A minibinder for a bacterial phosphoesterase, step by step

The target was a bacterial phosphoesterase: MIRIGVISDTHLSHPTKELGDLADGPFKEVEMILHAGDMTELRVLDSFSGKKVIAVCGNMDSSLVRKEFPVNRVISAGGYKIGLTHGWGAPQGIEERIARQFEGVDCIVYGHTHHPSARKREGIFFFNPGAFGGGMGSSPRTVGLLTLGEEIEAEIIYL

The starting minibinder was: RTAREELADRLAQMDFDQLMKFPDENPNMNDDELQEVANVLYDQAMKTGHQGGSISEFYDRVRERVDRSERESPEQKRKMRAIADYLERFQRQ

The two are predicted to dock like this:
Amino acid sequence: MIRIGVISDTHLSHPTKELGDLADGPFKEVEMILHAGDMTELRVLDSFSGKKVIAVCGNMDSSLVRKEFPVNRVISAGGYKIGLTHGWGAPQGIEERIARQFEGVDCIVYGHTHHPSARKREGIFFFNPGAFGGGMGSSPRTVGLLTLGEEIEAEIIYL
Amino acid sequence: RTAREELADRLAQMDFDQLMKFPDENPNMNDDELQEVANVLYDQAMKTGHQGGSISEFYDRVRERVDRSERESPEQKRKMRAIADYLERFQRQ
């Protein structure tokens, strides 16, 4: 059983205590942290000192972040293949759009919409942790957990 | 990579004025290509809002361009109307 912290759309320019505190809270027991993009500065990832971080870049990321990280990644963990991408465009049809970027994956982790979502469609588990920074207006602030065992399980954690 | 993904990457690098001219410069765009223009415009509207700008003013600029297309060729009118229809659907959540 492998636990993975999942975070997206942090929209910060500097490391913060709140991000660092995730490591002692919901991400305490995770093997790694996936960041699905829109950081928006590279140094934001310094908040996760001591944890393995795997990331992709998003549409609002700085040029430095876009040089450092790819738009898509595939991670092998717990006998599963996990696609990691930020996503683009309107929420309508986004799962179909991002799925075209991957082949043979069991799970796709994405962000962009700022709306947490966890559901299985056509044999792929789609997981959006929502936005750490929240959405526009009063949208909730969230992170996610994946648990990789006999099946993929996901939890959305409201902050 | 699919042709649709390559188009999305190209469009993502364009500013508003370039996006609004893209249909002018690309005859015979199909519905999928027009949807990708709308997806990129949606992203720019959201980015504008995130940066403290007005989403409604952004969409007003799009609407002005669409309104002008009513006096343009049937091809331009079709393309601009399709983009507007997609954006309207995207806003209805």
């Amino acid at each position: 059983m492998i636990r993975i912290g999942v975070i997206s759309d942090t929209h910060l320019s500097h490391p913060t205590k709140e991000l660092g505190d995730l490591a002692d809270g919901p991400f305490k027991e995770v093997e790694m942290i996936l960041h699905a993009g829109d950081m928006t500065e590279l140094r934001v990832l310094d908040s996760f000192s001591g944890k393995k971080v795997i990331a992709v870049c998003g549409n609002m990321d700085s040029s430095l972040v876009r040089k450092e990280f790819p738009v898509n990644r595939v991670i092998s963990a717990g006998g599963y293949k996990i696609g990691l991408t930020h996503g683009w465009g309107a929420p309508q049809g986004i799962e179909e759009r991002i799925a075209r970027q991957f082949e043979g994956v069991d799970c796709i982790v994405y962000g962009h919409t700022h709306h947490p979502s966890a559901r299985k469609r056509e044999g792929i588990f789609f997981f959006n942790p929502g936005a750490f920074g929240g959405g526009m207006g009063s949208s909730p602030r969230t992170v996610g957990l994946l648990t990789l065992g006999e099946e993929i399980e996901a939890e959305i954690i409201y902050l | 990579r699919t042709a649709r993904e390559e188009l999305a990457d190209r469009l993502a690098q364009m500013d508003f004025d370039q996006l609004m001219k893209f249909p002018d410069e690309n005859p015979n765009m199909n519905d999928d290509e027009l949807q990708e223009v709308a997806n990129v415009l949606y992203d720019q509207a959201m980015k504008t809002g995130h940066q403290g700008g007005s989403i409604s003013e952004f969409y007003d600029r799009v609407r002005e361009r669409v309104d002008r297309s009513e006096r343009e060729s049937p091809e331009q009118k079709r393309k601009m109307r399709a983009i507007a229809d997609y954006l309207e659907r995207f806003q209805r959540q």

All structures and outcomes described here were computed, and none was measured in the laboratory.

Step 1. The binder received glutamate in place of Ala3, methionine in place of Ala12, glutamate in place of Asp32 and valine in place of Ile55. Predicted binding was stronger, and this variant became the parent, the design on which further mutations were made. Met12 reached the target's Trp88, which alanine had not, while position 55 lost its contact with target Met136. Neither glutamate engaged the target. A flexible hydrophobic chain against an indole ring plausibly explains the gain, although Met12 was not tested alone.

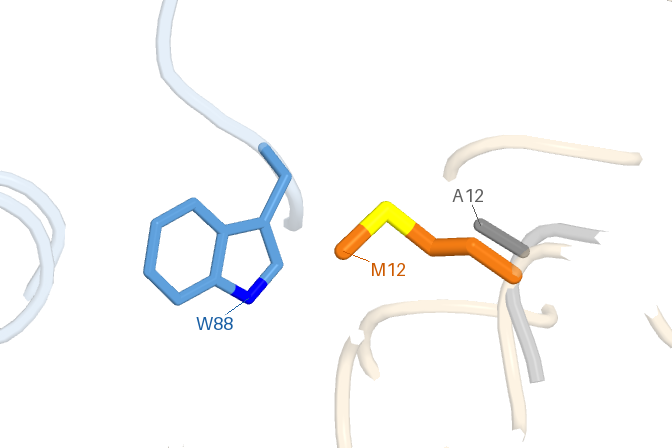
Methionine in place of Ala12 near target Trp88, with the old side chain gray, the new one orange and target residues blue. Here and below, any dashes link polar atoms that lie close in one sampled model; a bond that most other predictions lack is treated as absent in the text.

Step 2. Valine in place of Asn39, tryptophan in place of Tyr42 and proline in place of Gln93 made predicted binding far weaker, leaving no reliable bound structure. In the parent, these residues lined the target's Gly89 to Gln92 loop, and Asn39 and Gln93 hydrogen-bonded to its backbone. Valine has no polar group for such bonding, and tryptophan may have been too wide for the tyrosine's site.

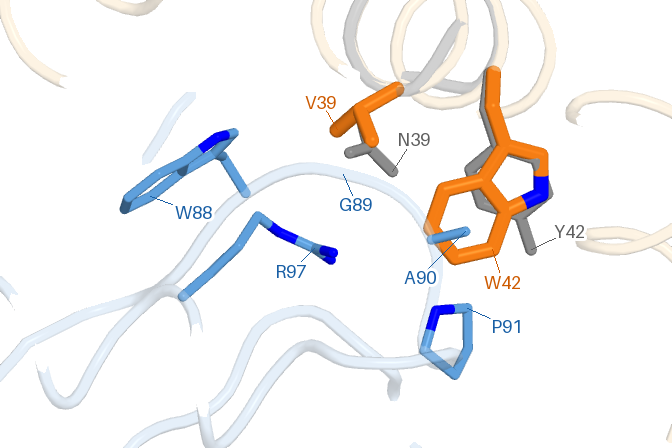
Tryptophan in place of Tyr42 and valine in place of Asn39, overlaid on the parent's pose near target Gly89, Ala90 and Pro91.

Step 3. With leucine in place of Met12, lysine in place of Glu36 and valine in place of Met46, the design greatly underperformed the parent in silico. Its position on the target became uncertain. Met12 had rested on target Trp88 and Glu36 had hydrogen-bonded to it, while Met46 only grazed target Met136. Lysine's charged amine cannot accept a hydrogen bond as glutamate does, which may have contributed.

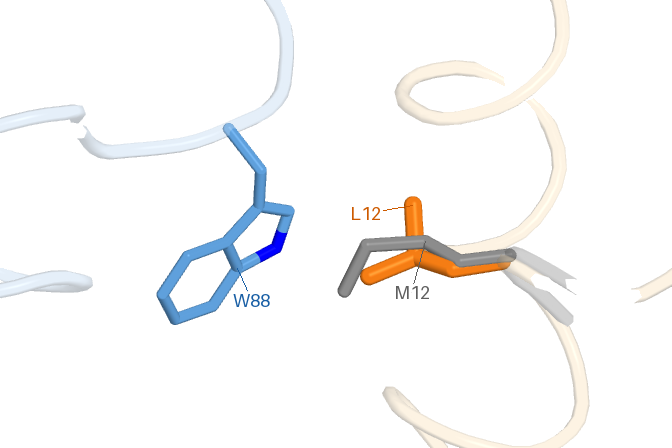
Leucine in place of Met12, overlaid on the parent's pose near target Trp88.

Step 4. Serine in place of Met12, glycine in place of Lys47, methionine in place of Phe90 and serine in place of Gln93 were predicted to impair binding severely. No dependable complex emerged. The original residues had covered the target's Trp88, Met60 and Ala90 to Gln92, so packing was probably lost at several sites. Glycine also tends to destabilize helices.

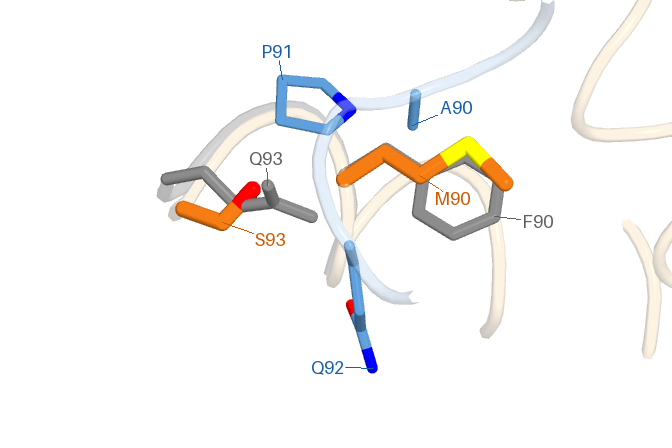
Serine in place of Gln93 and methionine in place of Phe90, overlaid on the parent's pose near target Ala90 to Gln92.

Step 5. The next variant carried phenylalanine in place of Ala8, threonine in place of Tyr42 and aspartate in place of Phe90. Predicted binding was much weaker, with no trustworthy placement. Both original aromatic rings had lain against the target loop around Ala90, a surface that short polar residues would probably cover poorly. Ala8 already touched target Trp88, so phenylalanine may have crowded it.

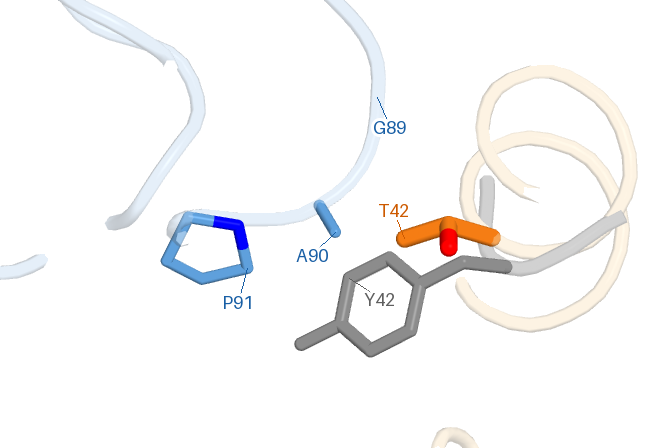
Threonine in place of Tyr42, with target Gly89, Ala90 and Pro91.

Step 6. Leucine in place of Glu5, glycine in place of Asp43 and arginine in place of Lys47 underperformed by a wide margin in silico. The new contacts could not be assigned. Glu5 had bonded to the backbone of target Gln101, and Lys47 had leaned on target Met60. Asp43 had hydrogen-bonded to both the Gly89 backbone and His112 of the target, and removing a carboxylate that bridged two loops was likely costly.

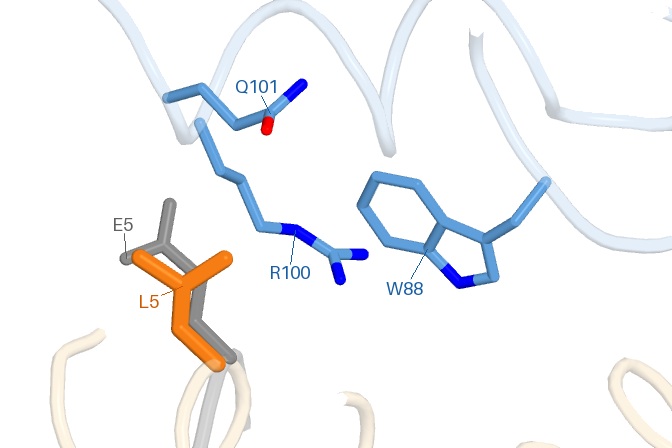
Leucine in place of Glu5, with target Trp88, Arg100 and Gln101.

Step 7. This step combined valine in place of Ala8, methionine in place of Asn39, serine in place of Asp43 and leucine in place of Gln93. Predicted binding was far weaker, and the binding mode was unresolved. Asn39, Asp43 and Gln93 had all bonded to target backbone atoms. Exposed backbone needs polar partners at the proper distance, which two hydrophobic chains and a short serine probably failed to supply.

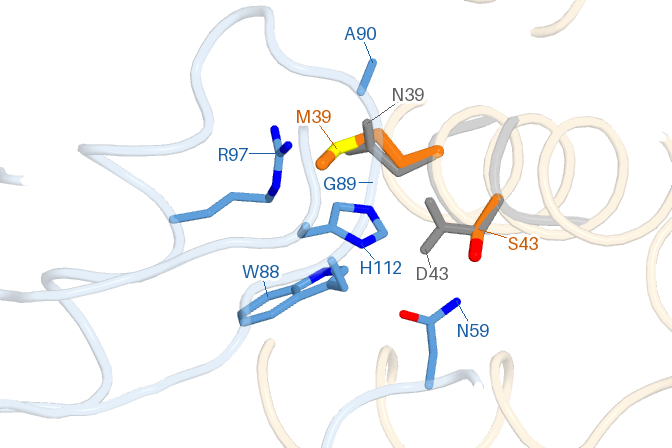
Methionine in place of Asn39 and serine in place of Asp43, overlaid on the parent's pose near target Gly89, Ala90 and His112.

Step 8. Phenylalanine in place of Ala8, glycine in place of Asn39, leucine in place of Asp43 and aspartate in place of Arg89 were predicted to impair binding greatly. The variant had no convincing orientation. Arg89 had merely brushed target Gln92, so the hydrogen bonds from positions 39 and 43 seem the more serious loss. Leucine resembles aspartate in shape but offers none of its polarity.

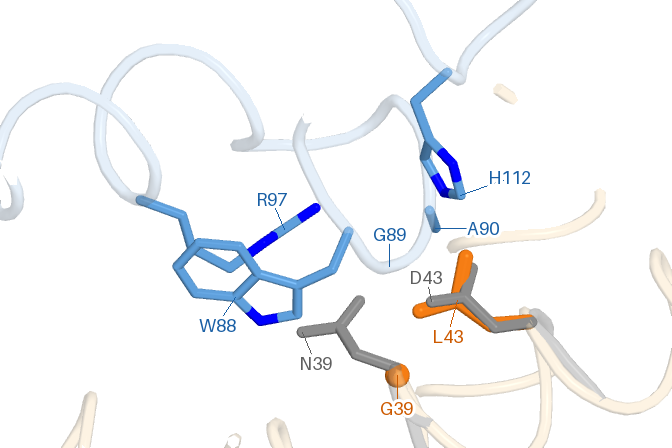
Leucine in place of Asp43 and glycine in place of Asn39, overlaid on the parent's pose near target Gly89, Ala90 and His112.

Step 9. With serine in place of Glu5, isoleucine in place of His50 and asparagine in place of Phe90, predicted binding was weaker. The binder adopted a different pose. Ser5 lacked the old contact with target Gln101, and Ile50 lacked the histidine's packing against target His11 and Met60. Asn90 scarcely reached target Gln92, whereas phenylalanine had covered both that residue and Ala90. Together, those contacts may have helped fix the binder's orientation.

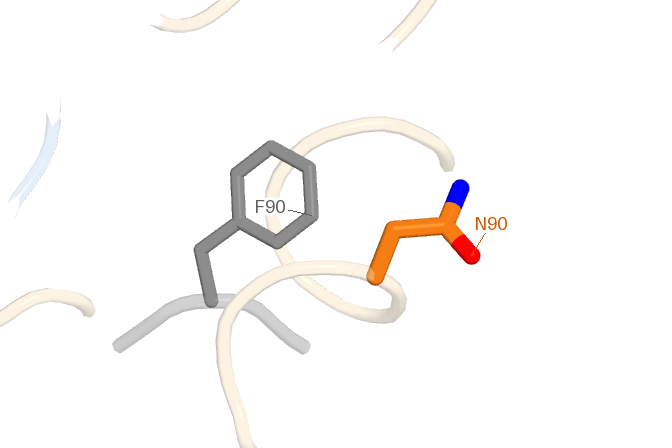
Asparagine in place of Phe90, with the parent overlaid on the new pose.

Step 10. A design with leucine in place of Ala8, alanine in place of Glu36, phenylalanine in place of Lys47 and leucine in place of Phe90 heavily underperformed in silico. It could not be placed reliably. Alanine could not keep Glu36's hydrogen bond to target Trp88, and added bulk at positions 8 and 47 may have fitted poorly against the target's Trp88 and Met60.

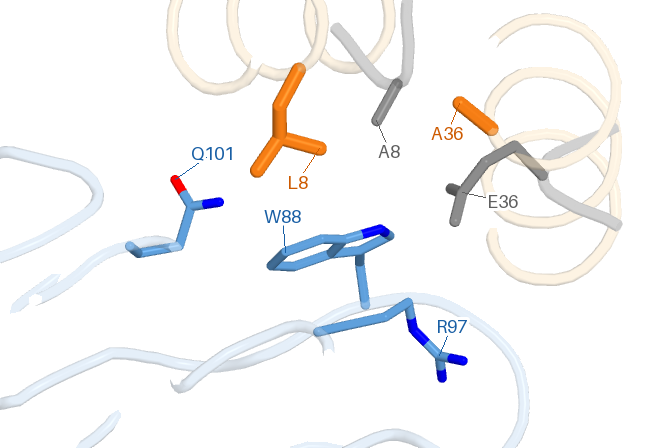
Leucine in place of Ala8 and alanine in place of Glu36, with target Trp88, Arg97 and Gln101.

Step 11. The mutations were serine in place of Met12, leucine in place of Lys47, lysine in place of Arg89 and arginine in place of Phe90. Predicted binding was much weaker, and the geometry was left in doubt. As in step 4, the residues packing against target Trp88, Met60 and Ala90 changed together. Serine was probably too short to reach the indole, and charged arginine may have been a poor substitute for a nonpolar ring.

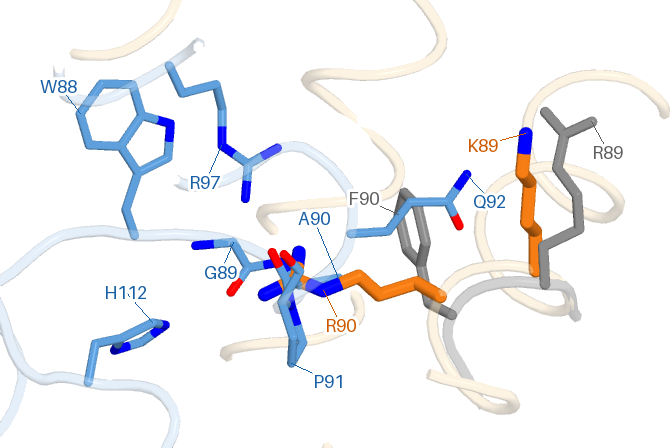
Arginine in place of Phe90 and lysine in place of Arg89, overlaid on the parent's pose near target Ala90 to Gln92.

Step 12. Tryptophan in place of His50, tyrosine in place of Phe90 and isoleucine in place of Gln93 were predicted to impair binding sharply. No credible bound arrangement remained. The enlarged aromatics may have overfilled their sites, beside target His11 and Met60 for position 50 and target Ala90 and Gln92 for position 90. Isoleucine also lacks glutamine's hydrogen-bonding amide.

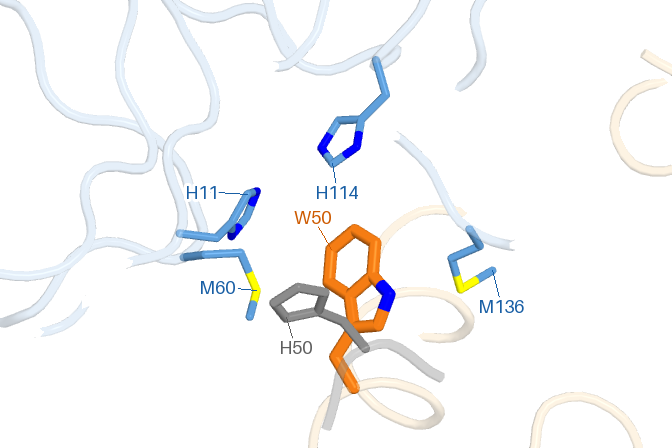
Tryptophan in place of His50, overlaid on the parent's pose near target His11 and Met60.

Step 13. Methionine in place of Ala8, isoleucine in place of Glu36, valine in place of Tyr42 and phenylalanine in place of Asp43 gave far weaker predicted binding. The model settled on no clear complex. All four original residues had contacted the target's Trp88 to Pro91 stretch. Replacing two hydrogen-bonding carboxylates and a broad ring with these hydrophobic groups probably spoiled the match to that loop.

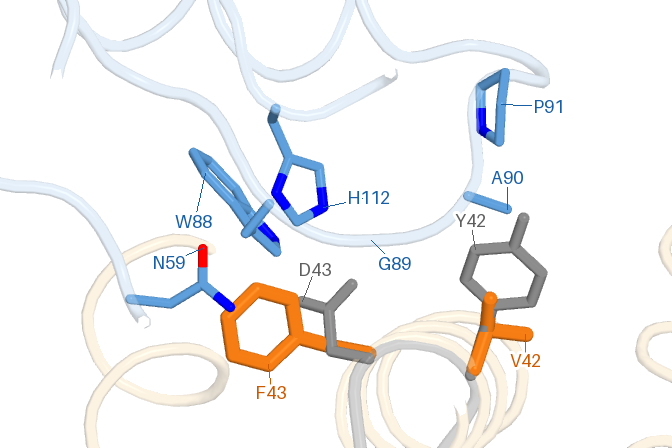
Phenylalanine in place of Asp43 and valine in place of Tyr42, overlaid on the parent's pose near target Gly89, Pro91 and His112.

Step 14. With arginine in place of Glu6, glutamate in place of Gln18 and glutamate in place of Tyr86, the design outperformed the parent in silico and replaced it. Glu86 hydrogen-bonded to target Gln92, where tyrosine had made no lasting contact, while positions 6 and 18 stayed off the interface. The pose shifted: Asn39 gained a hydrogen bond to target Arg97, Met46 settled against target Met136, and Phe90 met target Pro91. In exchange, Glu5 stopped packing against target Gln101, and Ala8's packing and Glu36's hydrogen bond with target Trp88 were lost. The gain may reflect this whole rearrangement as much as the new glutamate bond.

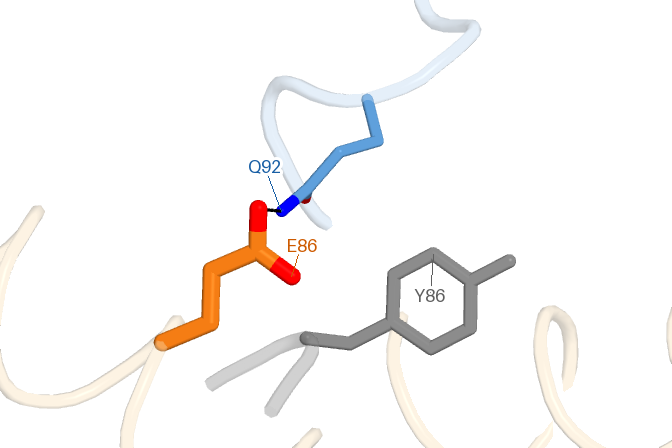
Glutamate in place of Tyr86 near target Gln92, with the earlier binder overlaid on the new pose.

Step 15. Leucine in place of Met12, lysine in place of Asn39, histidine in place of Asp43 and leucine in place of Met46 made predicted binding far weaker than the new parent's. No reliable pose was found. Met12 had no stable contact in this parent, but Met46 lay against target His112, His114 and Met136, where branched leucine might fit less well. Lys39 would bring positive charge near target Arg97, and His43 probably could not reproduce the aspartate's bridge.

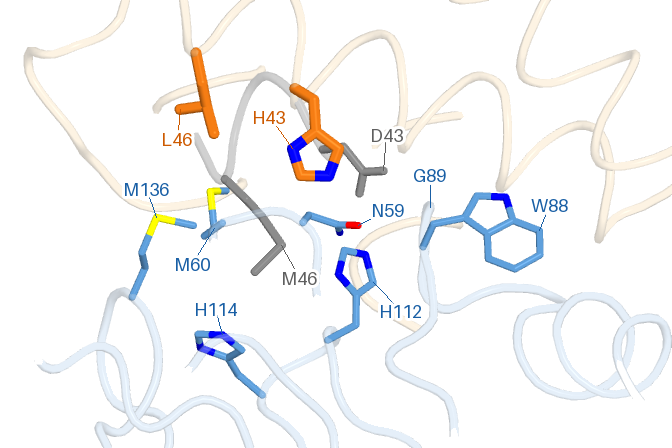
Histidine in place of Asp43 and leucine in place of Met46, overlaid on the parent's pose near target Gly89, His112 and Met136.

Step 16. Aspartate in place of Asn39, arginine in place of Glu86 and isoleucine in place of Gln91 greatly underperformed in silico. Asp39 kept its contacts with target Gly89 and Ala90 and formed a salt bridge with target Arg97, and Asp43 gained packing against target Trp88. However, Arg86 only skimmed target Gln92, position 91 lost contact with target Met136, and Gln93 lost its backbone hydrogen bond to target Ser139. These losses near the binder's C terminus apparently outweighed an attractive-looking salt bridge.

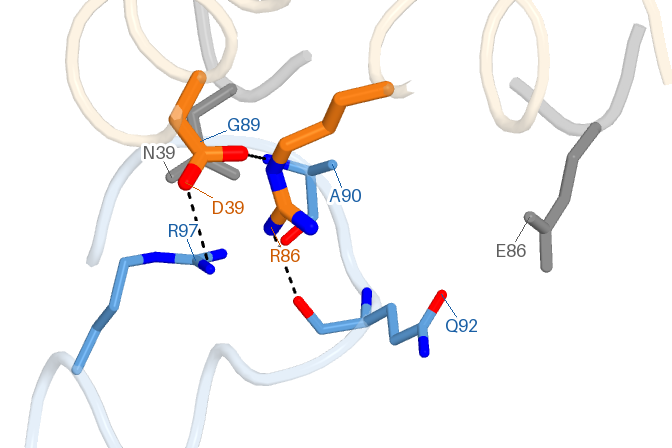
Aspartate in place of Asn39 and arginine in place of Glu86, with target Gly89, Ala90, Gln92 and Arg97.

Step 17. Glutamine in place of Arg1, valine in place of Pro23, methionine in place of Glu72 and asparagine in place of Leu87 were predicted to improve binding, and all were kept. The first three positions had no persistent target contact before or after, and Asn87, like leucine, only brushed target Ala90 and Gln92. The contacts do not explain this gain.

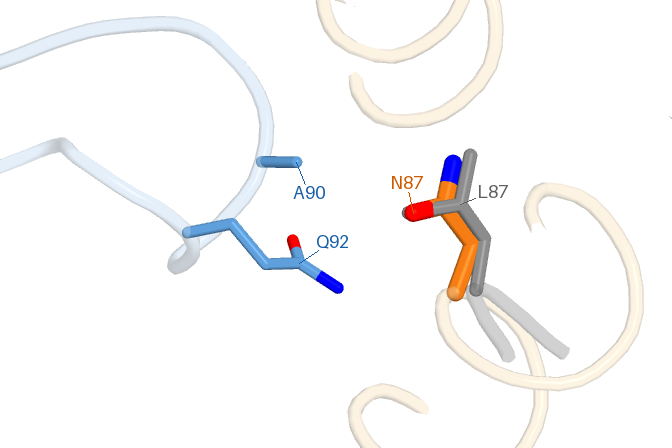
Asparagine in place of Leu87, with target Ala90 and Gln92.

The best design carried the mutations of steps 1, 14 and 17, and its predicted binding was far stronger than the starting design's, with a confidently modelled interface. Its sequence was: QTERERLADRLMQMDFDELMKFVDENPNMNDEELQEVANVLYDQAMKTGHQGGSVSEFYDRVRERVDRSERMSPEQKRKMRAIADENERFQRQ

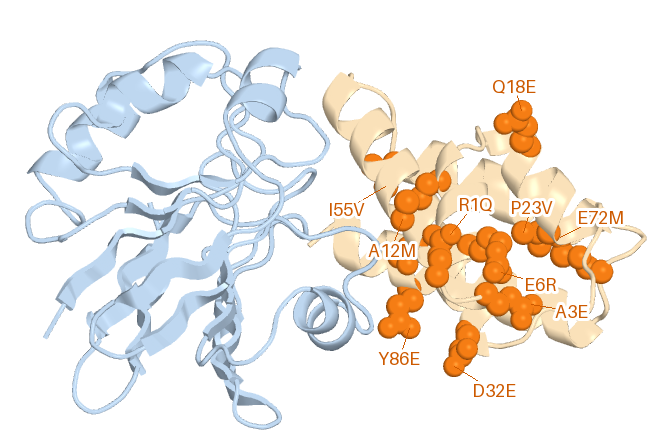
The whole final complex, with the target pale blue, the binder pale orange and side chains that differ from the start as orange spheres.

The predictions favored a binder that meets the target's Trp88 to Gln92 loop with both hydrogen bonds and close packing. On the binder's third helix, that meant short polar side chains at 39 and 43, with Asn39 bonding to the backbone of target Ala90 and Asp43 bridging target Gly89 and His112. The rings of Tyr42 and Phe90 covered target Pro91, and Glu86 offered a polar partner to target Gln92. Around this center, flexible Met12 lay on target Trp88, Met46 and Val55 on target Met136, and Lys47 and His50 on target Met60. Backbone hydrogen bonds tied Phe90 and Gln93 to the target's His115 and Ser139.

The predictions disfavored combinations that removed the polar groups at binder positions 39 and 43, replaced the rings at 42, 50 or 90, enlarged Ala8 or reversed the charge at 36 or 86. Because mutations always came in groups, each of these preferences remains an inference about its position.